Researcher: The target is a MarR-family transcriptional regulator from Actinomycetes, possibly just one domain of it, and the binder is a nanobody.

Target sequence: MTTPRPNLGLLISLANVRTFSAATTALSEHGMTPRGYSVLELLQSGPRSQRDLAHLLQLDPSRIVALVDQLENADLVERRPHPDDRRIRQVETTPAGEAAYTVAREATESTLDAALHALSPRERETLAGLLERIVRPVEQA

Starting nanobody: QVQLVESGGGLVQAGGSLRLSCAASGSISRVLKMGWYRQAPGKQRELVAAIVLGRKIYYADSVKGRFTLSRDNAKNTVYLQMNSLKPEDTAVYYCNVAKLRKYWGQGTQVTVSS

What does the site look like?

Modeller: It is mostly helical. On the target, one patch runs from E29 and H30 into a loop at G31 and M32, another spans Q70 to L76, and a third is an alanine-rich helix around A100 and V103. Numbering is sequential along each chain, with no antibody scheme. All structures and binding changes here are a computational model's predictions, not observations.

Researcher: What happens with A98Y, in the nanobody's CDR3?

Modeller: The design ranks far worse, so the starting sequence stays. The alanine rests against target A74, whereas with tyrosine no reliable binding pose emerges. There is probably too little room for an aromatic ring.

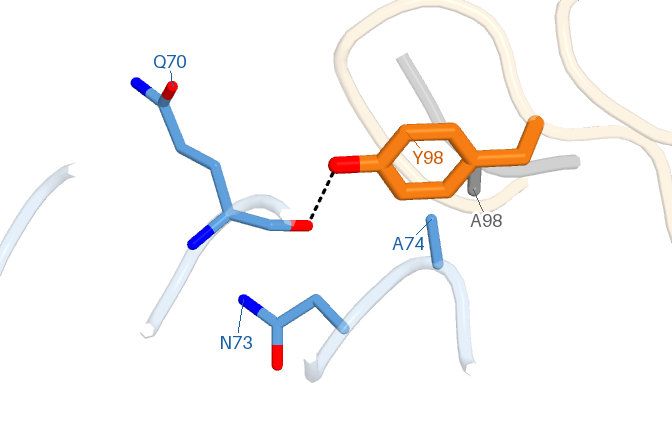
A98Y near target Q70, N73 and A74, with the old side chain gray, the new one orange and target residues blue. Here and below, any dashes link polar atoms that lie close in one sampled model; the description keeps to bonds found in a majority of the models.

Researcher: And K102S, also in CDR3?

Modeller: Predicted affinity increases, making this the best design so far. The lysine lies against target N73, while serine hydrogen-bonds to that residue's backbone. A short polar side chain seems to suit this spot, even though binder K33 loses contact with target D75.

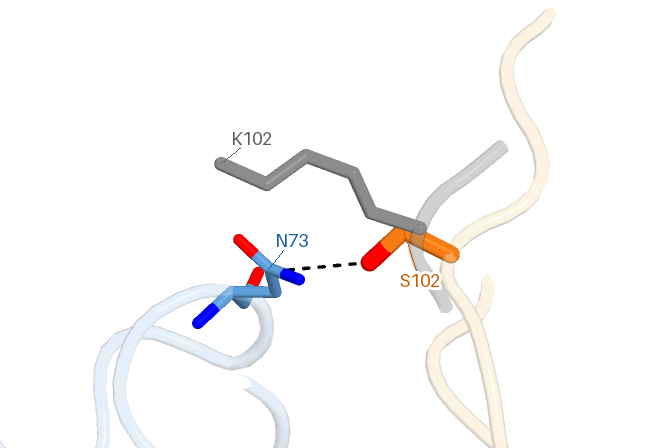
K102S beside target N73.

Researcher: Keeping that serine, what does L53S do in CDR2?

Modeller: The modelled interface deteriorates sharply, and leucine stays. Its backbone hydrogen-bonds to target H30, and it nestles among H30, M32, A100, V103 and A104. Serine leaves the pose uncertain, presumably because it cannot fill that largely nonpolar hollow.

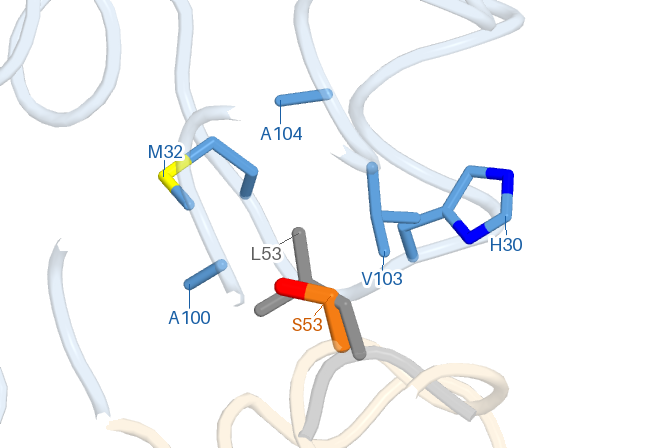
L53S among target H30, M32, A100, V103 and A104.

Researcher: How about Y58T, further along CDR2?

Modeller: The prediction is about level, so the swap isn't adopted. Tyrosine leans on target P95, whereas threonine only grazes A99, and binder Y37 loses its contact with target D75. The ring appears to contribute little.

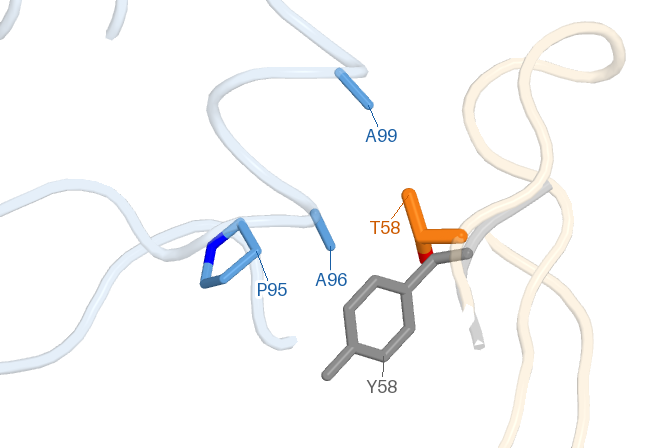
Y58T near target P95, A96 and A99.

Researcher: What about L32N in CDR1?

Modeller: It comes out far behind in the prediction and is dropped. The binder's leucine sits against target G31, M32 and Q70, and with asparagine the model finds no convincing placement. The two are similar in size, which suggests that a polar amide is a poor substitute for hydrocarbon here.

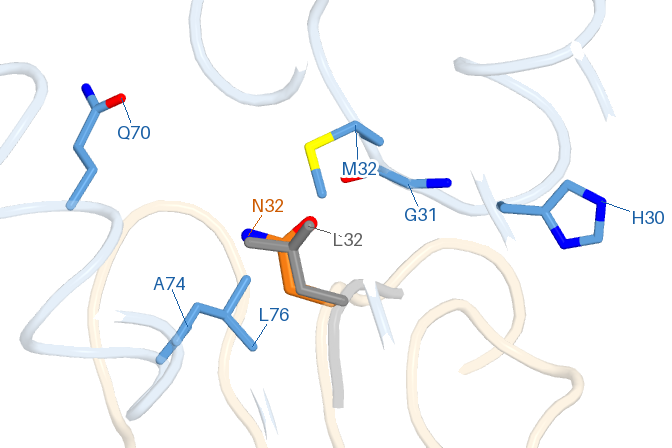
L32N near target H30, G31, M32, Q70, A74 and L76.

Researcher: And V52I in CDR2?

Modeller: This design is superior by the score and becomes the best design so far. Both side chains touch target A99 and A100, so no new partner explains the gain. The extra carbon may fit more snugly against those small alanines.

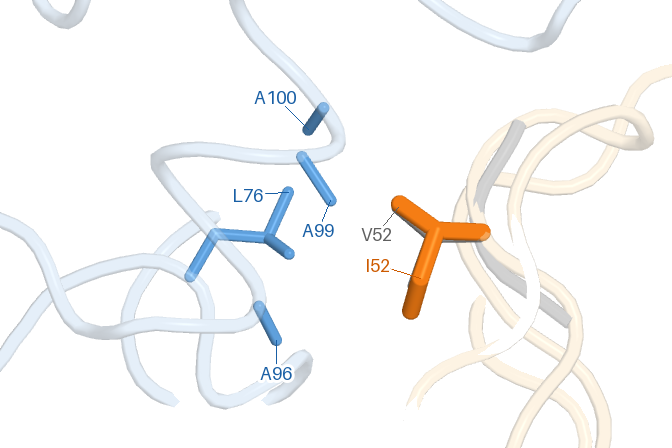
V52I near target L76, A96, A99 and A100.

Researcher: With S102 and I52 in place, how does R30H/L32F/L53M fare?

Modeller: It ranks far worse, and none of the swaps is kept. Binder R30 normally forms a salt bridge with target E29, while the two leucines cover the target's H30 to M32 stretch and nearby helices. The variant has no dependable pose. Histidine is mostly uncharged and the other replacements alter the packing shape, but their effects can't be separated.

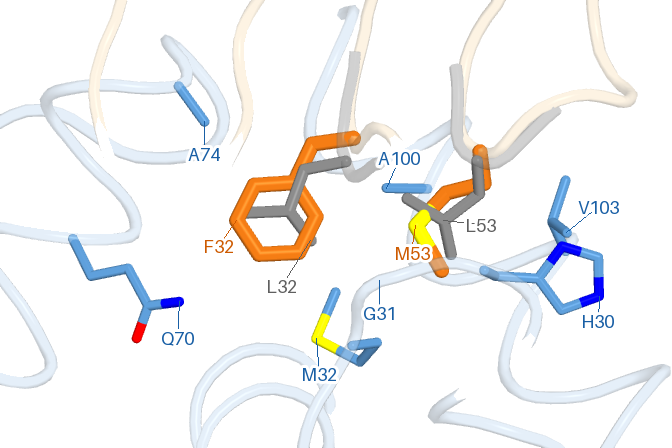
L53M and L32F near target H30, G31, M32, Q70, A74, A100 and V103.

Researcher: What does L32I do by itself?

Modeller: Predicted affinity decreases, so leucine remains. It reaches target G31, M32, Q70 and A74, whereas isoleucine touches A74 and L76. Binder I52 picks up target A96, but binder K99 loses its backbone hydrogen bond to target Q70. Branching closer to the backbone apparently changes how the loop sits in this design.

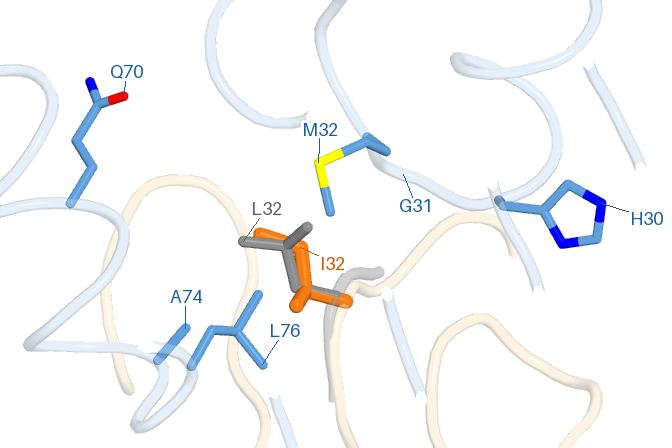
L32I near target H30, G31, M32, Q70, A74 and L76.

Researcher: And R55L in CDR2?

Modeller: The design is inferior by the score, and arginine stays. Either residue lies against target H30 and V103, so the contacts don't explain the loss. Arginine's charge or reach might matter.

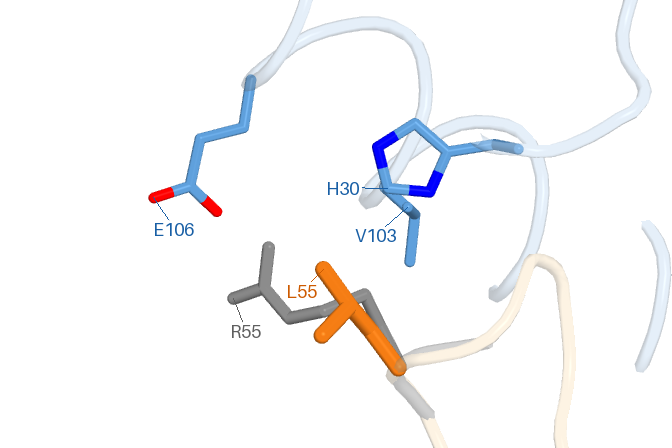
R55L near target H30, V103 and E106.

Researcher: What comes of I52F?

Modeller: The ranking is essentially unchanged, so isoleucine is retained. The ring adds target A96 and V103 to the existing A99 and A100 contacts. Binder L32 gains a backbone hydrogen bond with target H30 and a contact with L76, and binder K33 bonds to the backbone of target A74. However, both stop packing against A74, and binder R30 packs less against target E29. The gains and losses seem to cancel.

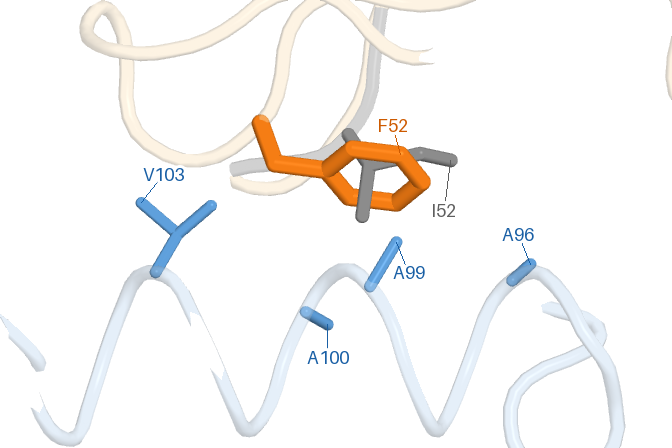
I52F near target A96, A99, A100 and V103.

Researcher: How about L32I/G54D/S102G, across all three CDRs?

Modeller: The modelled interface improves, and this is now the best design so far. The pose shifts. Binder I32 forms a backbone-to-backbone hydrogen bond with target H30 and touches G31, M32 and L76, giving up Q70 and A74. Binder D54 hydrogen-bonds to target H30, where glycine had no steady contact, and G102 bonds to target N73 through its own backbone.

Elsewhere, binder K33 trades packing on target A74 for a hydrogen bond to its backbone. Binder K33 and L47 reach target A96, while binder L53 lets go of target M32 and A100. Since L32I alone ranks worse, its effect may depend on its companions, but no single swap can take the credit.

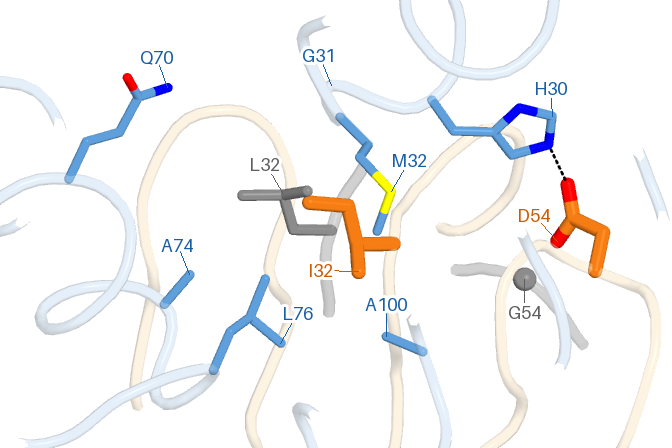
L32I and G54D near target H30, G31, M32, Q70, A74, L76 and A100.

Researcher: Building on that design, what about K33I/L53E/R101Y?

Modeller: Predicted affinity decreases steeply, and the swaps are discarded. Beforehand, binder K33 bonds to target A74 and touches A96, L53 sits against target H30, V103 and A104, and R101 just brushes target N73. Afterwards the pose is unresolved. Losing lysine's hydrogen bond or putting a charge on a nonpolar surface could each contribute.

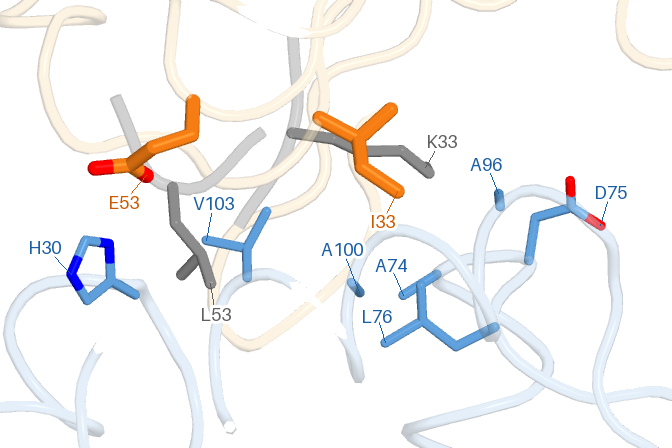
L53E and K33I near target H30, A74, D75, L76, A96, A100 and V103.

Researcher: And L53E alone?

Modeller: It ranks far worse too, so leucine stays. Its contacts with target H30, V103 and A104 give way to no credible pose, which shows this swap is enough for a loss of that size. A carboxylate is costly to strip of water, and as with serine, the likely problem is a polar group where nonpolar bulk is needed.

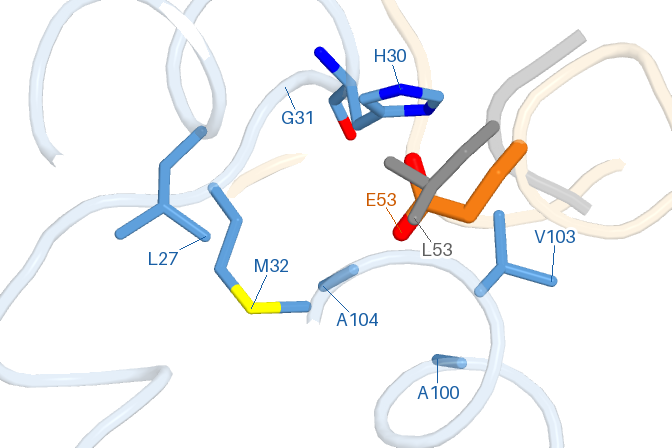
L53E among target L27, H30, G31, M32, A100, V103 and A104.

Researcher: What does A98P do?

Modeller: The design falls far behind in the prediction and is set aside. Alanine's contact with target A74 is replaced by an uncertain pose. Proline restricts the backbone and removes its amide hydrogen. Together with the tyrosine result, this suggests a position that needs a small residue with an ordinary backbone.

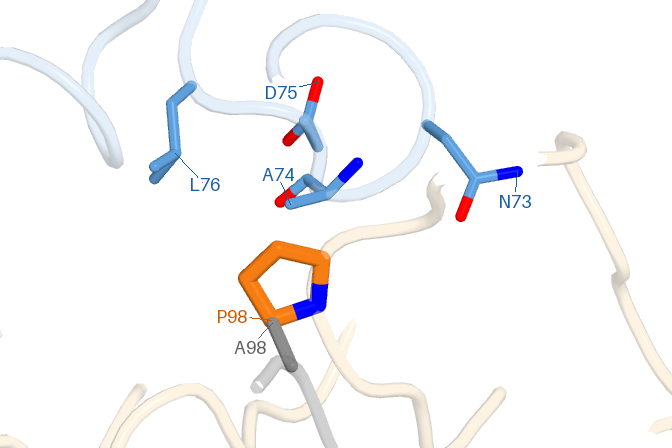
A98P, laid onto the earlier design's pose, near target N73, A74, D75 and L76.

Researcher: How does I32A/K56M/R101L do?

Modeller: It is far inferior by the score, so nothing carries forward. Binder I32 covers target G31, M32 and L76, K56 touches target V103, and R101 has only marginal contact with target N73. The variant can't be placed with confidence. Alanine may leave a gap, but two positive charges also disappear, so the cause is open.

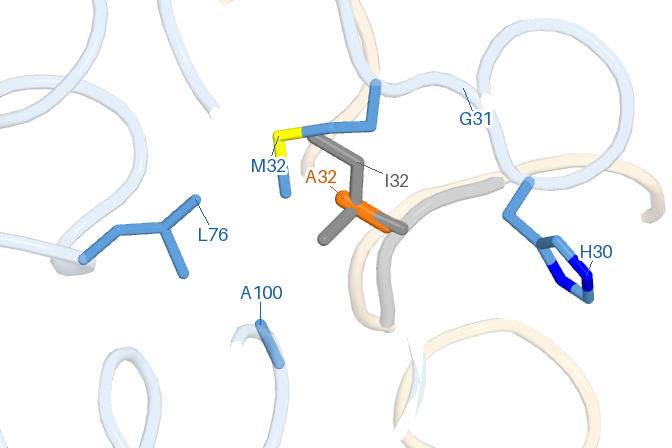
I32A near target H30, G31, M32, L76 and A100.

Researcher: And R30M/K56L/G102Q?

Modeller: The modelled interface deteriorates badly, and the best design so far stands. With no trustworthy pose, the new contacts are unknown. Methionine cannot keep binder R30's salt bridge to target E29, leucine replaces the lysine beside target V103, and glutamine adds bulk where glycine bonds to target N73. Any of these could be responsible.

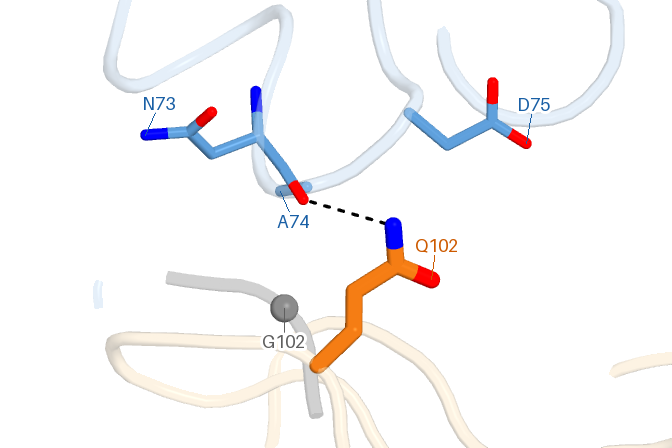
G102Q near target N73, A74 and D75.

Researcher: What about V31T in CDR1?

Modeller: Predicted affinity holds roughly steady, and valine is kept. Both residues merely skim target H30, which may be why adding a hydroxyl matters little. Binder L53 gains contact with target L27, and binder D54 packs against target H30, without a clear benefit.

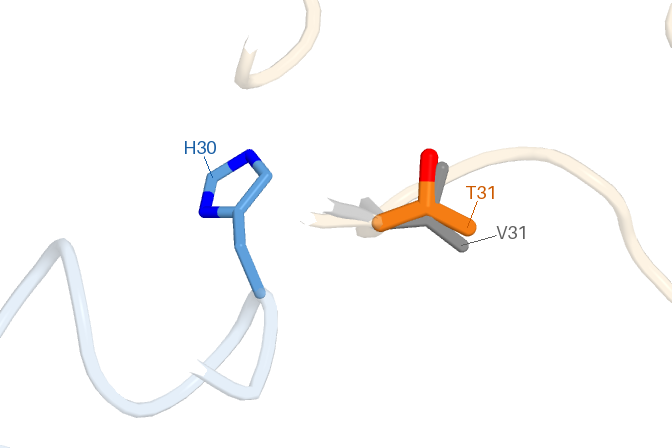
V31T beside target H30.

Researcher: And L53T/L100Y/G102R?

Modeller: That design ranks far worse and isn't adopted. Binder L53 normally meets target H30, V103 and A104, L100 touches target G31 and bonds through its backbone to Q70, and G102 bonds to target N73. No firm pose survives the swaps. Threonine fits the pattern of polar replacements faring poorly at binder position 53, but the two larger CDR3 residues could also interfere.

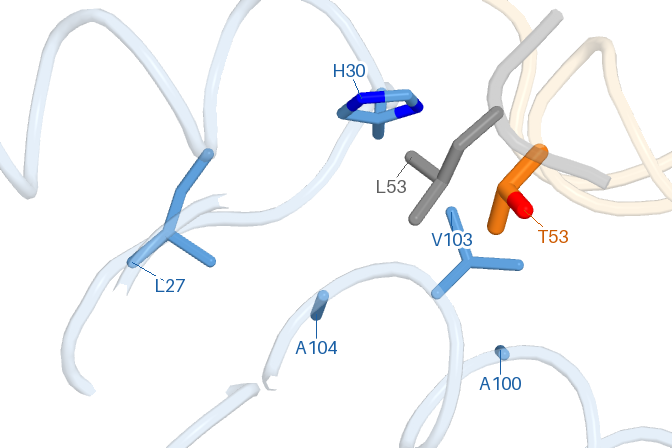
L53T near target L27, H30, A100, V103 and A104.

Researcher: Which design is best overall?

Modeller: The one carrying L32I/V52I/G54D/K102G relative to the start. It ranks far better than the starting nanobody, with moderate confidence in its predicted interface.

Final nanobody: QVQLVESGGGLVQAGGSLRLSCAASGSISRVIKMGWYRQAPGKQRELVAAIILDRKIYYADSVKGRFTLSRDNAKNTVYLQMNSLKPEDTAVYYCNVAKLRGYWGQGTQVTVSS

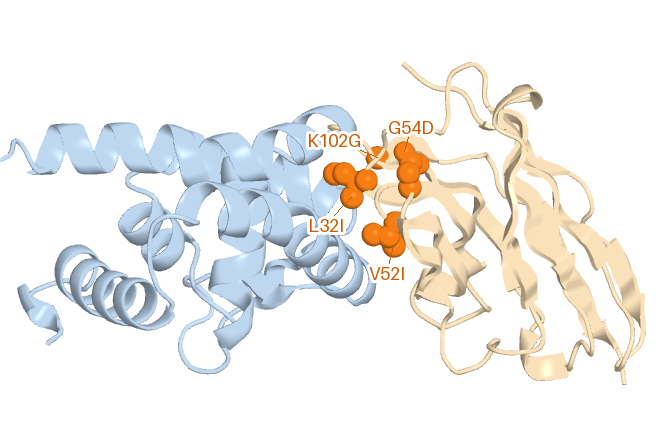
The whole final complex, with the target pale blue, the binder pale orange and side chains that differ from the start as orange spheres.

Researcher: So what does this target want from a binder?

Modeller: The predictions favor a hydrophobic center with polar contacts around it. Leucine at binder position 53 covers target H30, V103 and A104. Isoleucine at binder 52 suits target A99 and A100, and phenylalanine does about as well. Binder 32 needs nonpolar bulk against target G31 and M32, with isoleucine favored only alongside D54 and G102. Alanine fits at binder 98, against target A74.

Around that center, the favored design pairs binder R30 with target E29, D54 with target H30, K33 with target A74 and Y37 with target D75, although none of those bonds is tested in isolation. A small residue at binder 102 can hydrogen-bond to target N73, and arginine is preferred to leucine at binder 55. Binder positions 31 and 58 tolerate threonine.

On the binder, the predictions argue against serine or glutamate at 53, asparagine at 32, and tyrosine or proline at 98. They also caution against judging a swap by its added contacts alone, since neighboring loops can lose others in exchange.